# Mutating a nanobody against a MarR-type protein

The target is an HTH marR-type domain-containing protein from Actinomycetes. The site is mostly helical, with a contribution from the C-terminal loop, and mixes hydrophobic, polar and charged side chains.

Target sequence: MTEQDGPELTFLLGLGFQLVLGEFTARVAAAGYPDLRPVHGMVFQILHAQGTTGTELAARLGVTKQAAGQIVDDLERRGYLRREPHPAGGRRKLVVLTDAARRHLMTAGAILHELEAELGDRTGADIPTLRRELSRLVTGLSDGEPPPLRPVW

Starting nanobody (VHH): QVQLVESGGGMVQPGGSLRLSCAASGFTFSKYDMSWVRRAPGKGPEWVSSIDNGGSRTLYADSVKGRFTISRDNAKNTLYLQMNSLKPEDTALYYCAKIEGGFIAYYYDWGQGTQVTVSS

Backbone model:
């Protein structure tokens, strides 16, 4: 056996993300949001500071305009998003959060904080050090500006 | 270092009132939205209320709407939660939280919490 103890780094990054995200999603569902997925949280985060056009939302998600439009239509029907007139006028609309979406982000945030706080005790890992080193990795690979996280999961 | 220190908890009978405070330091308080979160015994965290950086927009969980009032004093770097008509189900450890943007959810920093106990 090598002195490295365990699988390759790429596998560990992928599996760790999958395990943590899976548990987060289950807890969010149990808290009253069984029909929201992590991609919906990404949409809400893009919109939390201010609304965007559907075209800009698609670009930030790294998906087609058609895919972004389907997500917005679905979330609008469910009361999480609405379309408003663009402040510069014209035919384009801004996609904005409703209070329901903001409540979801707050609830999900509390759940994620608790889950991350549990990780050290549950696993024996030094989570502050891991977080710091992962930040160095991301910064180094992205020349200081990390790309948007694509919803390929 | 971000510091959030909650105070004002205690024991109170049903129907009573308490006012929680949160002293913030280590960041520009007036630039951040803030939140109260609670954890009841044996349960996961429950978001209670939030307030935007200017104090003009507030949100409440359905379980506390009409009974709790969030406010802030940006000159004193202090967040408040006025809790009226308290019920036994409000018994929890109450945390002050600084809201930041993130990936799929809010929240990055919490305080240590202040205990609220509602019992006859």
């Amino acid at each position: 056996m090598t002195e490295q103890d365990g699988p390759e780094l790429t596998f560990l990054l992928g599996l760790g993300f999958q395990l943590v995200l899976g548990e987060f999603t289950a807890r969010v569902a149990a808290a009253g949001y069984p029909d929201l997925r992590p991609v919906h949280g990404m949409v809400f985060q893009i919109l939390h500071a201010q609304g965007t056009t559907g075209t800009e939302l698609a670009a930030r998600l790294g998906v087609t305009k058609q895919a972004a439009g389907q997500i917005v239509d679905d979330l609008e029907r469910r009361g999480y998003l609405r379309r408003e007139p663009h402040p510069a006028g014209g035919r384009r609309k801004l996609v904005v959060l409703t209070d329901a979406a903001r409540r979801h982000l707050m609830t999900a945030g509390a759940i994620l904080h608790e889950l991350e706080a549990e990780l050290g005790d549950r696993t024996g890992a030094d989570i502050p050090t891991l977080r710091r080193e992962l930040s160095r990795l991301v910064t180094g690979l992205s020349d200081g500006e990390p790309p948007p996280l694509r919803p390929v999961w | 270092q971000v510091q959030l220190v909650e105070s004002g908890g205690g024991m109170v009978q049903p129907g009573g009132s308490l006012r929680l405070s949160c002293a913030a330091s280590g960041f520009t308080f007036s630039k951040y939205d803030m939140s109260w979160v609670r954890r009841a015994p044996g349960k996961g965290p429950e978001w209670v209320s939030s307030i935007d950086n200017g104090g003009s927009r507030t949100l409440y969980a359905d379980s506390v709407k009409g009974r709790f009032t969030i406010s802030r004093d940006n000159a004193k770097n202090t967040l408040y939660l006025q809790m009226n008509s308290l019920k036994p189900e409000d018994t929890a450890l109450y945390y002050c939280a600084k809201i930041e943007g993130g990936f799929i959810a809010y929240y990055y920093d919490w305080g240590q919490g202040t205990q609220v106990t509602v019992s006859s």

Numbering runs sequentially along each chain and follows no antibody scheme. Structures and outcomes are computed, not measured: each effect comes from comparing predicted interfaces.

In the starting model, CDR3 residues F103 and I104 lie on a hydrophobic patch around target M42, while CDR2 and the framework meet the target helix running from D99 to E114. Each variant is built on and compared with the working design, the best so far, which is initially the starting nanobody.

## Variant 1: I104L and Y107H

Together, the CDR3 mutations I104L and Y107H are predicted to be neutral and are not kept. Leucine retains the isoleucine's contacts with target F24, P38 and M42, losing G41, as suits a conservative swap. Binder Y107 has no stable partner, and histidine only grazes target R131.

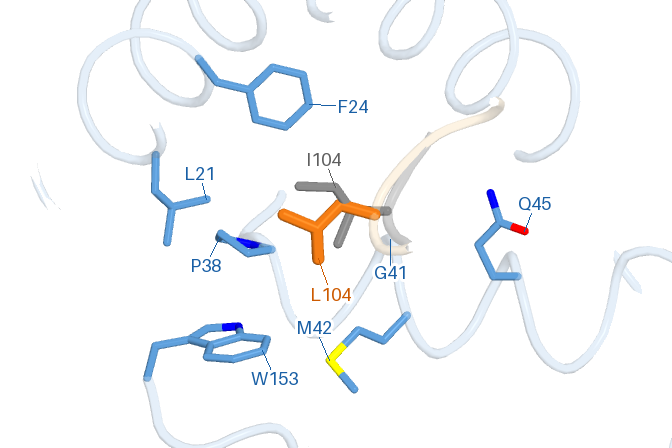
I104L, with the old side chain gray, the new one orange and target residues including F24, P38 and M42 blue. In every panel, a dashed line is a polar contact in that particular model; some don't hold up in repeat predictions, and the text doesn't count them.

## Variant 2: R57S and F103S

Combining R57S in CDR2 with F103S in CDR3 is predicted to diminish binding sharply, and both are dropped. Position 57 loses its contact with target R102. The phenylalanine rests against target F17, M42, L149 and W153, whereas serine merely brushes Q45 and H48, and the nanobody repositions. Lost hydrophobic burial is a plausible cause, though neither mutation is isolated.

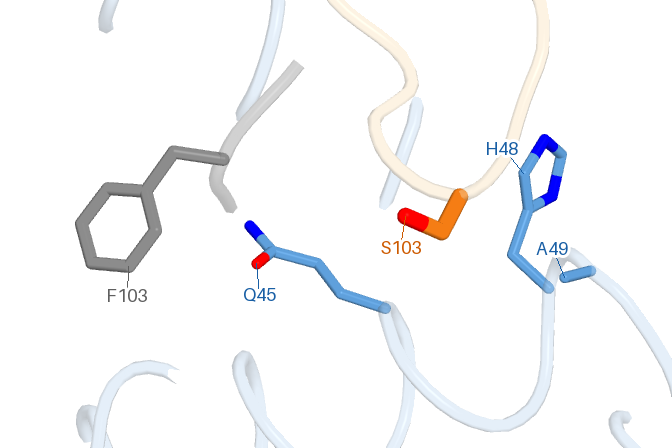
F103S near target Q45, H48 and A49, with the old binder laid onto the new pose.

## Variant 3: Y108L

Y108L in CDR3 makes no appreciable difference in silico. The tyrosine only skims target H113, while the leucine lies against G109 and A110 and makes a backbone hydrogen bond to H113. Binder S50 loses target M106, which may offset the gain. The working design keeps Y108.

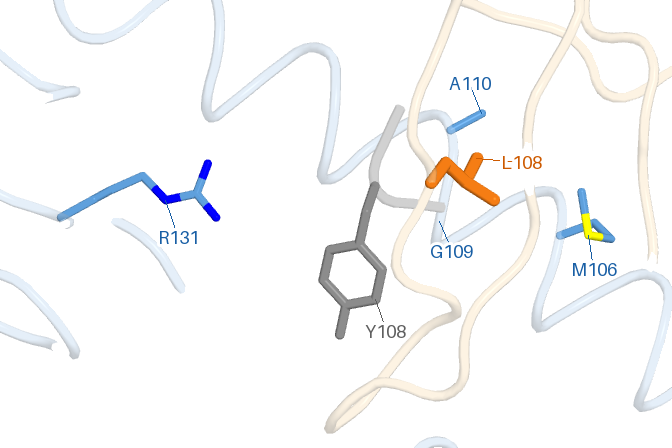
Y108L beside target M106, G109 and A110.

## Variant 4: R57L and Y107F

R57L in CDR2 with Y107F in CDR3 is computed to be strongly unfavorable and is discarded. The mutations remove a charge near target R102 and a hydroxyl from a ring with no consistent partner. The nanobody cannot be placed reliably, so contacts cannot explain the result.

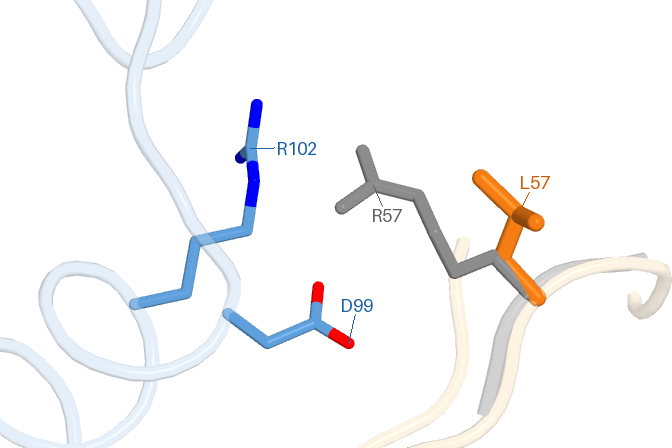
R57L near target D99 and R102, with the variant laid onto the earlier design's pose.

## Variant 5: R57W and L59H

The CDR2 pair R57W and L59H underperforms severely in silico and is set aside. Tryptophan loses the arginine's contact with target R102, while histidine keeps the leucine's contact with R102 but not with D99. Binder R57 looks like a liability beside another positive charge, yet its long, flexible side chain may supply useful packing.

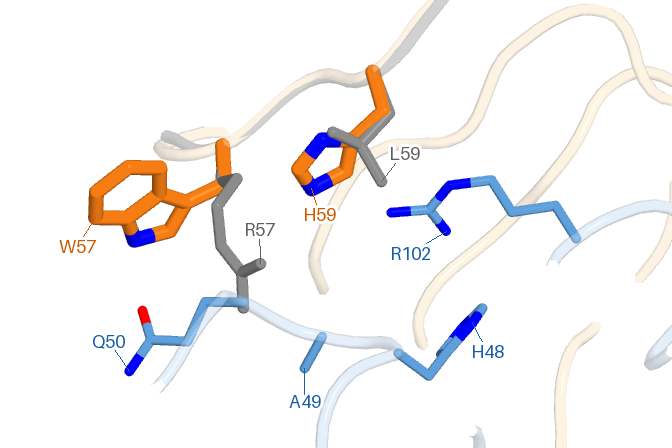
L59H and R57W with target H48, Q50 and R102, the old binder laid onto the new pose.

## Variant 6: F103N and I104L

F103N with I104L is predicted to be deleterious, so the working design stands. Asparagine gives up the ring's hydrophobic contacts and only grazes target Q45. Position 104 keeps target M42 but trades F24, P38 and G41 for Q45 and L149. Since I104L is tolerated in variant 1, the lost ring is the likelier cause.

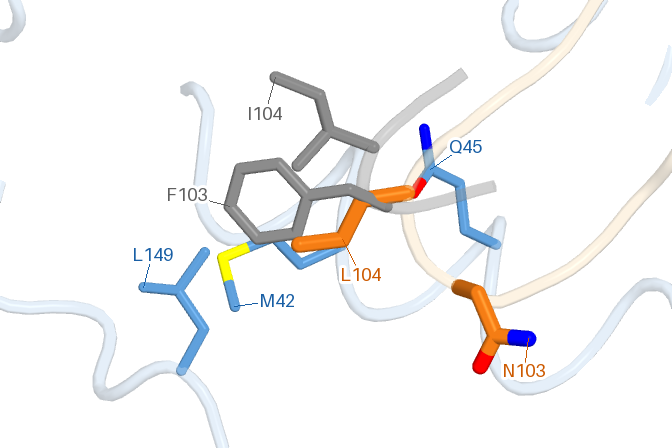
I104L and F103N near target M42, Q45 and L149, with the old binder laid onto the new pose.

## Variant 7: I104G

On its own, I104G is predicted to diminish binding and is not adopted. Glycine makes a backbone hydrogen bond to target Q45 as binder G102 loses one, but nothing replaces the isoleucine against target F24, P38, G41 and M42. Binder F103 also lets go of target F17 and M42, suggesting that the side chain at 104 helps seat its neighbor.

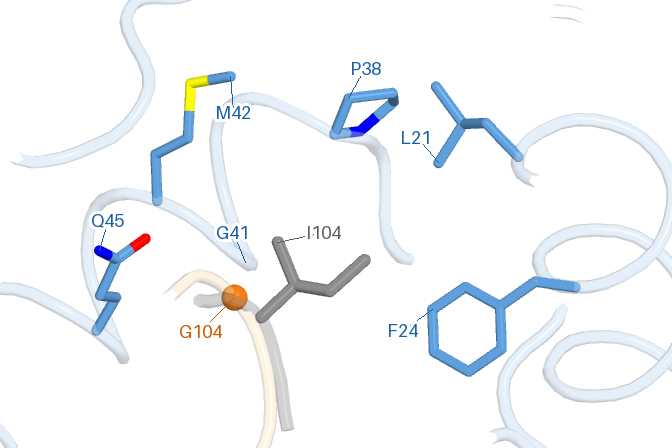
I104G among target F24, P38, M42 and Q45.

## Variant 8: I104L and Y106R

The variant carrying I104L and Y106R in CDR3 underperforms in silico and is dropped. Leucine stays on the hydrophobic patch. Arginine keeps the tyrosine's contacts with target H48 and L105 but exchanges M106 for Q45. The nanobody moves, breaking the salt bridge between its framework R39 and target E114. Given variant 1, the charged residue at 106 is the main suspect.

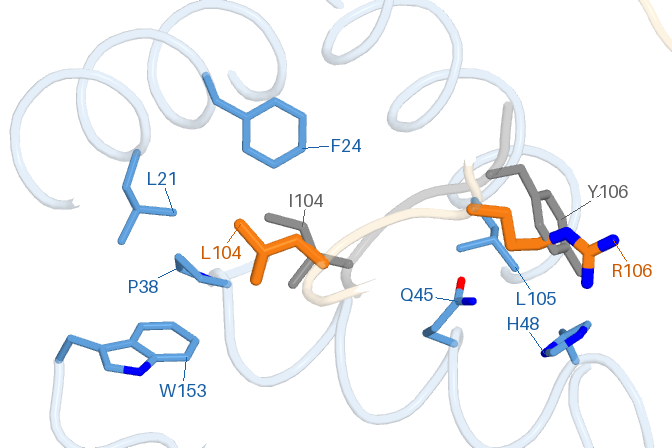
I104L and Y106R with target F24, P38, Q45, H48 and L105.

## Variant 9: F103W

F103W is predicted to be neutral, and phenylalanine stays. Tryptophan preserves the contacts with target F17, M42, L149 and W153 and adds L21. The patch apparently accommodates a larger aromatic ring here without rewarding it.

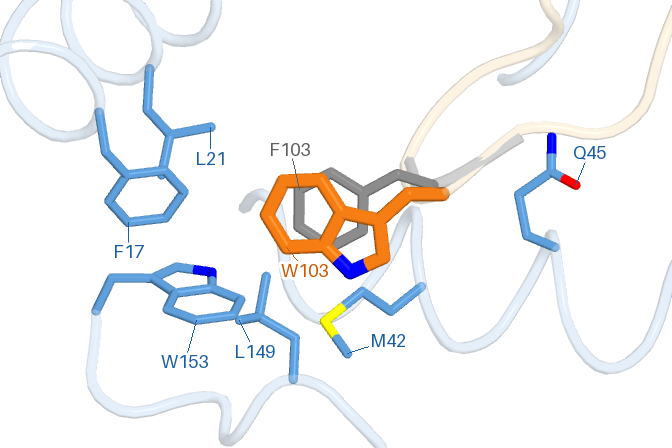
F103W against target F17, L21, M42, L149 and W153.

## Variant 10: A105L and Y106E

A105L and Y106E, adjacent in CDR3, are computed to be unfavorable and are not retained. The alanine sits against target A108 with a backbone hydrogen bond to Q45, whereas leucine only brushes Q45 and L112. Glutamate loses the tyrosine's hold on target H48, L105 and M106, and binder F103 loses much of its patch. Crowding at 105 or charge beside a largely hydrophobic surface could be responsible.

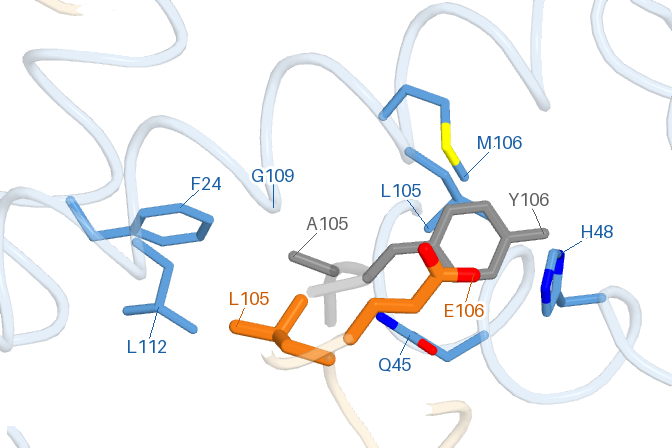
A105L and Y106E near target Q45, H48, L105, M106 and L112.

## Variant 11: Y108F

Predicted binding is essentially unchanged by Y108F, so the working design stays as it is. Where tyrosine skims target H113, phenylalanine lies along M106, G109, A110 and H113, with a backbone hydrogen bond to the last. The contacts do not explain why this brings no gain.

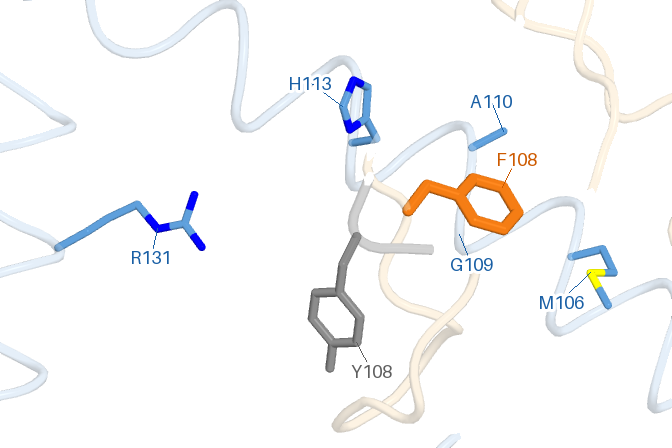
Y108F alongside target M106, G109, A110 and H113.

## Variant 12: G102R and Y108R

Introducing G102R and Y108R into CDR3 is predicted to be deleterious, and neither is kept. Position 102 loses its backbone hydrogen bond to target Q45 and only grazes E145. The arginine at 108 approaches target R131, a like charge. The nanobody settles differently, and its F103 loses target F17 and M42. Repulsion and the loss of glycine's backbone freedom may both contribute.

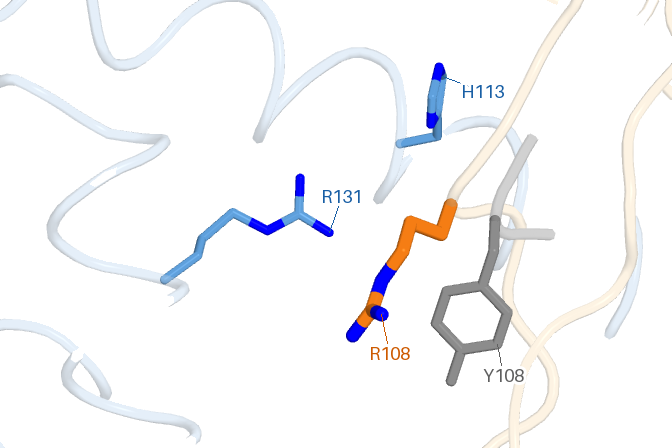
Y108R near target H113 and R131.

## Variant 13: G101E and I104F

G101E with I104F in CDR3 is predicted to boost binding, and this variant becomes the working design. Glycine only brushes target Q45 and H48, whereas glutamate rests against H48 and hydrogen bonds to it. Phenylalanine keeps target F24, P38 and M42 and reaches F17, L21, L149 and W153, while binder F103 gives up F17, M42 and L149. One ring thus appears to span the patch that two residues shared, though either mutation could account for the gain.

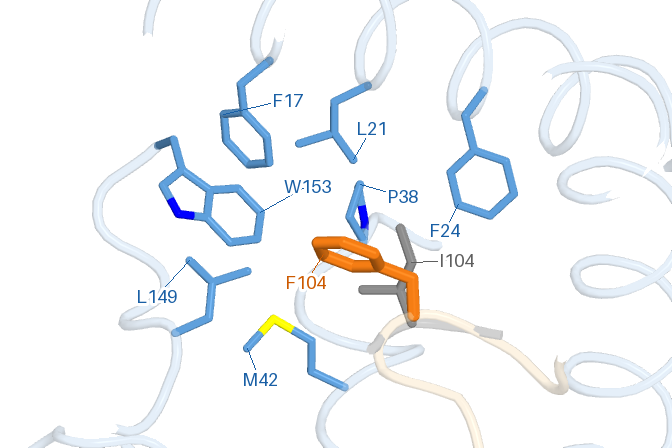
I104F among target F17, L21, F24, P38, M42, L149 and W153.

## Variant 14: S50K and Y106P

The pairing of S50K in CDR2 and Y106P in CDR3 outperforms the working design in silico, and both are carried forward. Lysine touches target M106, as serine does. Proline retains the tyrosine's contacts with target Q45, L105 and M106 but not H48, and binder I99 loses M106. These contacts do not explain the gain. Proline may stiffen the loop in a suitable shape, but its effect is not separated from the lysine's.

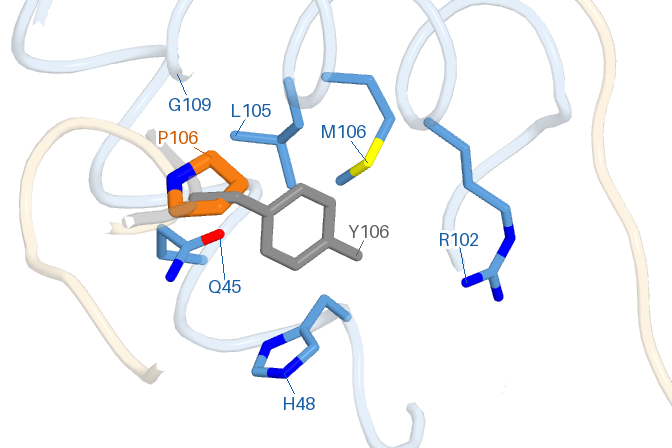
Y106P beside target Q45, H48, L105 and M106.

## Variant 15: F104G and P106Y

F104G with the reversion P106Y is predicted to diminish binding greatly and is discarded. Glycine keeps none of the ring's contacts with target F17, L21, P38, M42, L149 and W153. The restored tyrosine holds target L105 but loses Q45 and M106. Vacating the hydrophobic patch probably matters, as in variant 7, and removing proline may add to the cost.

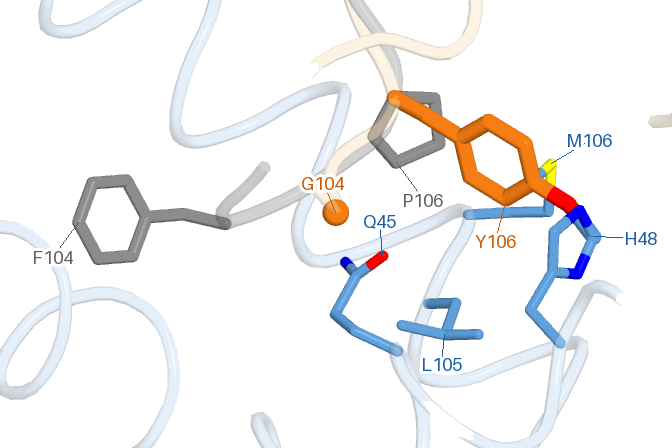
F104G and P106Y with target Q45, H48, L105 and M106, the old binder laid onto the new pose.

## Variant 16: Y108L

In the current background, Y108L is computed to be favorable and joins the working design. Leucine keeps the tyrosine's contacts with target G109 and A110 and its backbone hydrogen bond to H113, but gives up packing against H113 and a hydrogen bond to the M106 backbone. Binder I99 regains target M106, and binder P106 trades M106 for G109. The same mutation is neutral in variant 3, so the benefit seems to depend on the intervening changes, perhaps through how the loop settles.

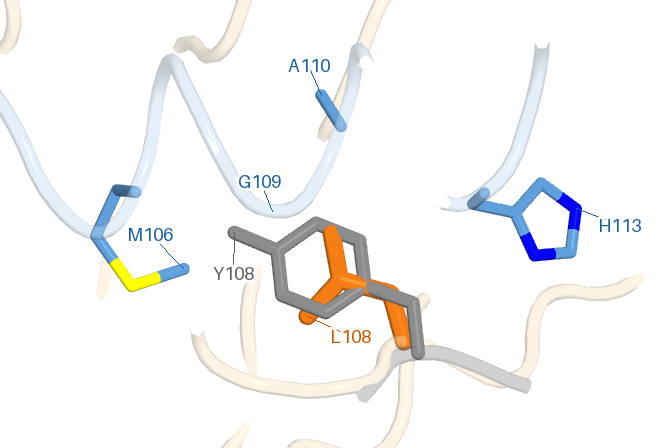
Y108L with target M106, G109, A110 and H113.

## Variant 17: S35G and F103L

S35G in CDR1 with F103L in CDR3 underperforms in silico and is not kept. Glycine loses the serine's faint contact with target M106. Leucine engages target M42 and L149, where F103 by now only skims G41, M42 and Q45, but binder F104 loses L149. The neighbors may compete for the patch, or glycine may loosen the scaffold.

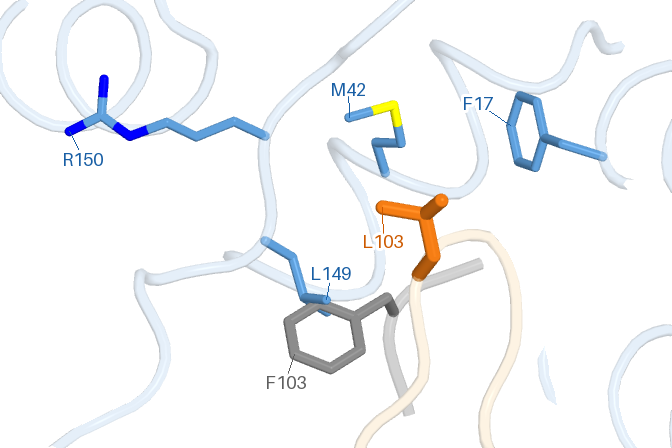
F103L near target F17, M42, L149 and R150.

## The final design

Variant 16 is the best overall. It carries S50K, G101E, I104F, Y106P and Y108L and far outperforms the starting nanobody in silico, with a confidently predicted interface.

Final sequence: QVQLVESGGGMVQPGGSLRLSCAASGFTFSKYDMSWVRRAPGKGPEWVSKIDNGGSRTLYADSVKGRFTISRDNAKNTLYLQMNSLKPEDTALYYCAKIEEGFFAPYLDWGQGTQVTVSS

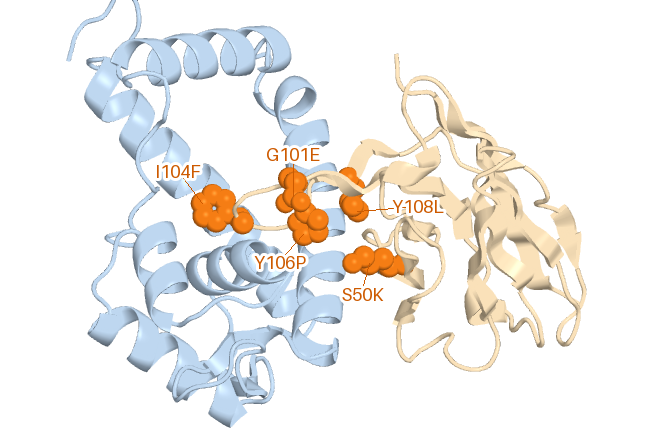
The final complex, with the target pale blue, the binder pale orange and side chains that differ from the start as orange spheres.

## What this target wants from a binder

The predictions favor a large hydrophobic CDR3 side chain on the target patch formed by F17, L21, P38, M42, L149 and W153. In the final design, binder F104 fills that role. Around it, the favored loop has a hydrogen-bonding glutamate at 101 for target H48, glycine at 102 bonding through its backbone to target Q45, and a small alanine at 105 against target A108.

Along the target helix, the models favor nonpolar residues at binder 106 and 108: proline, which arrives together with K50, and leucine, which helps only in the later background. The framework contributes too, with binder W47 against target R103 and M106, W110 against H113, and R39 paired with E114.

The predictions disfavor glycine at binder 104. Variants with small polar residues at 103, charges at 106, or arginines at 102 and 108 also fare worse, although each carries paired mutations. Every variant replacing binder R57 does far worse, so that residue is safer kept despite the nearby target R102, even though its own contribution is never isolated.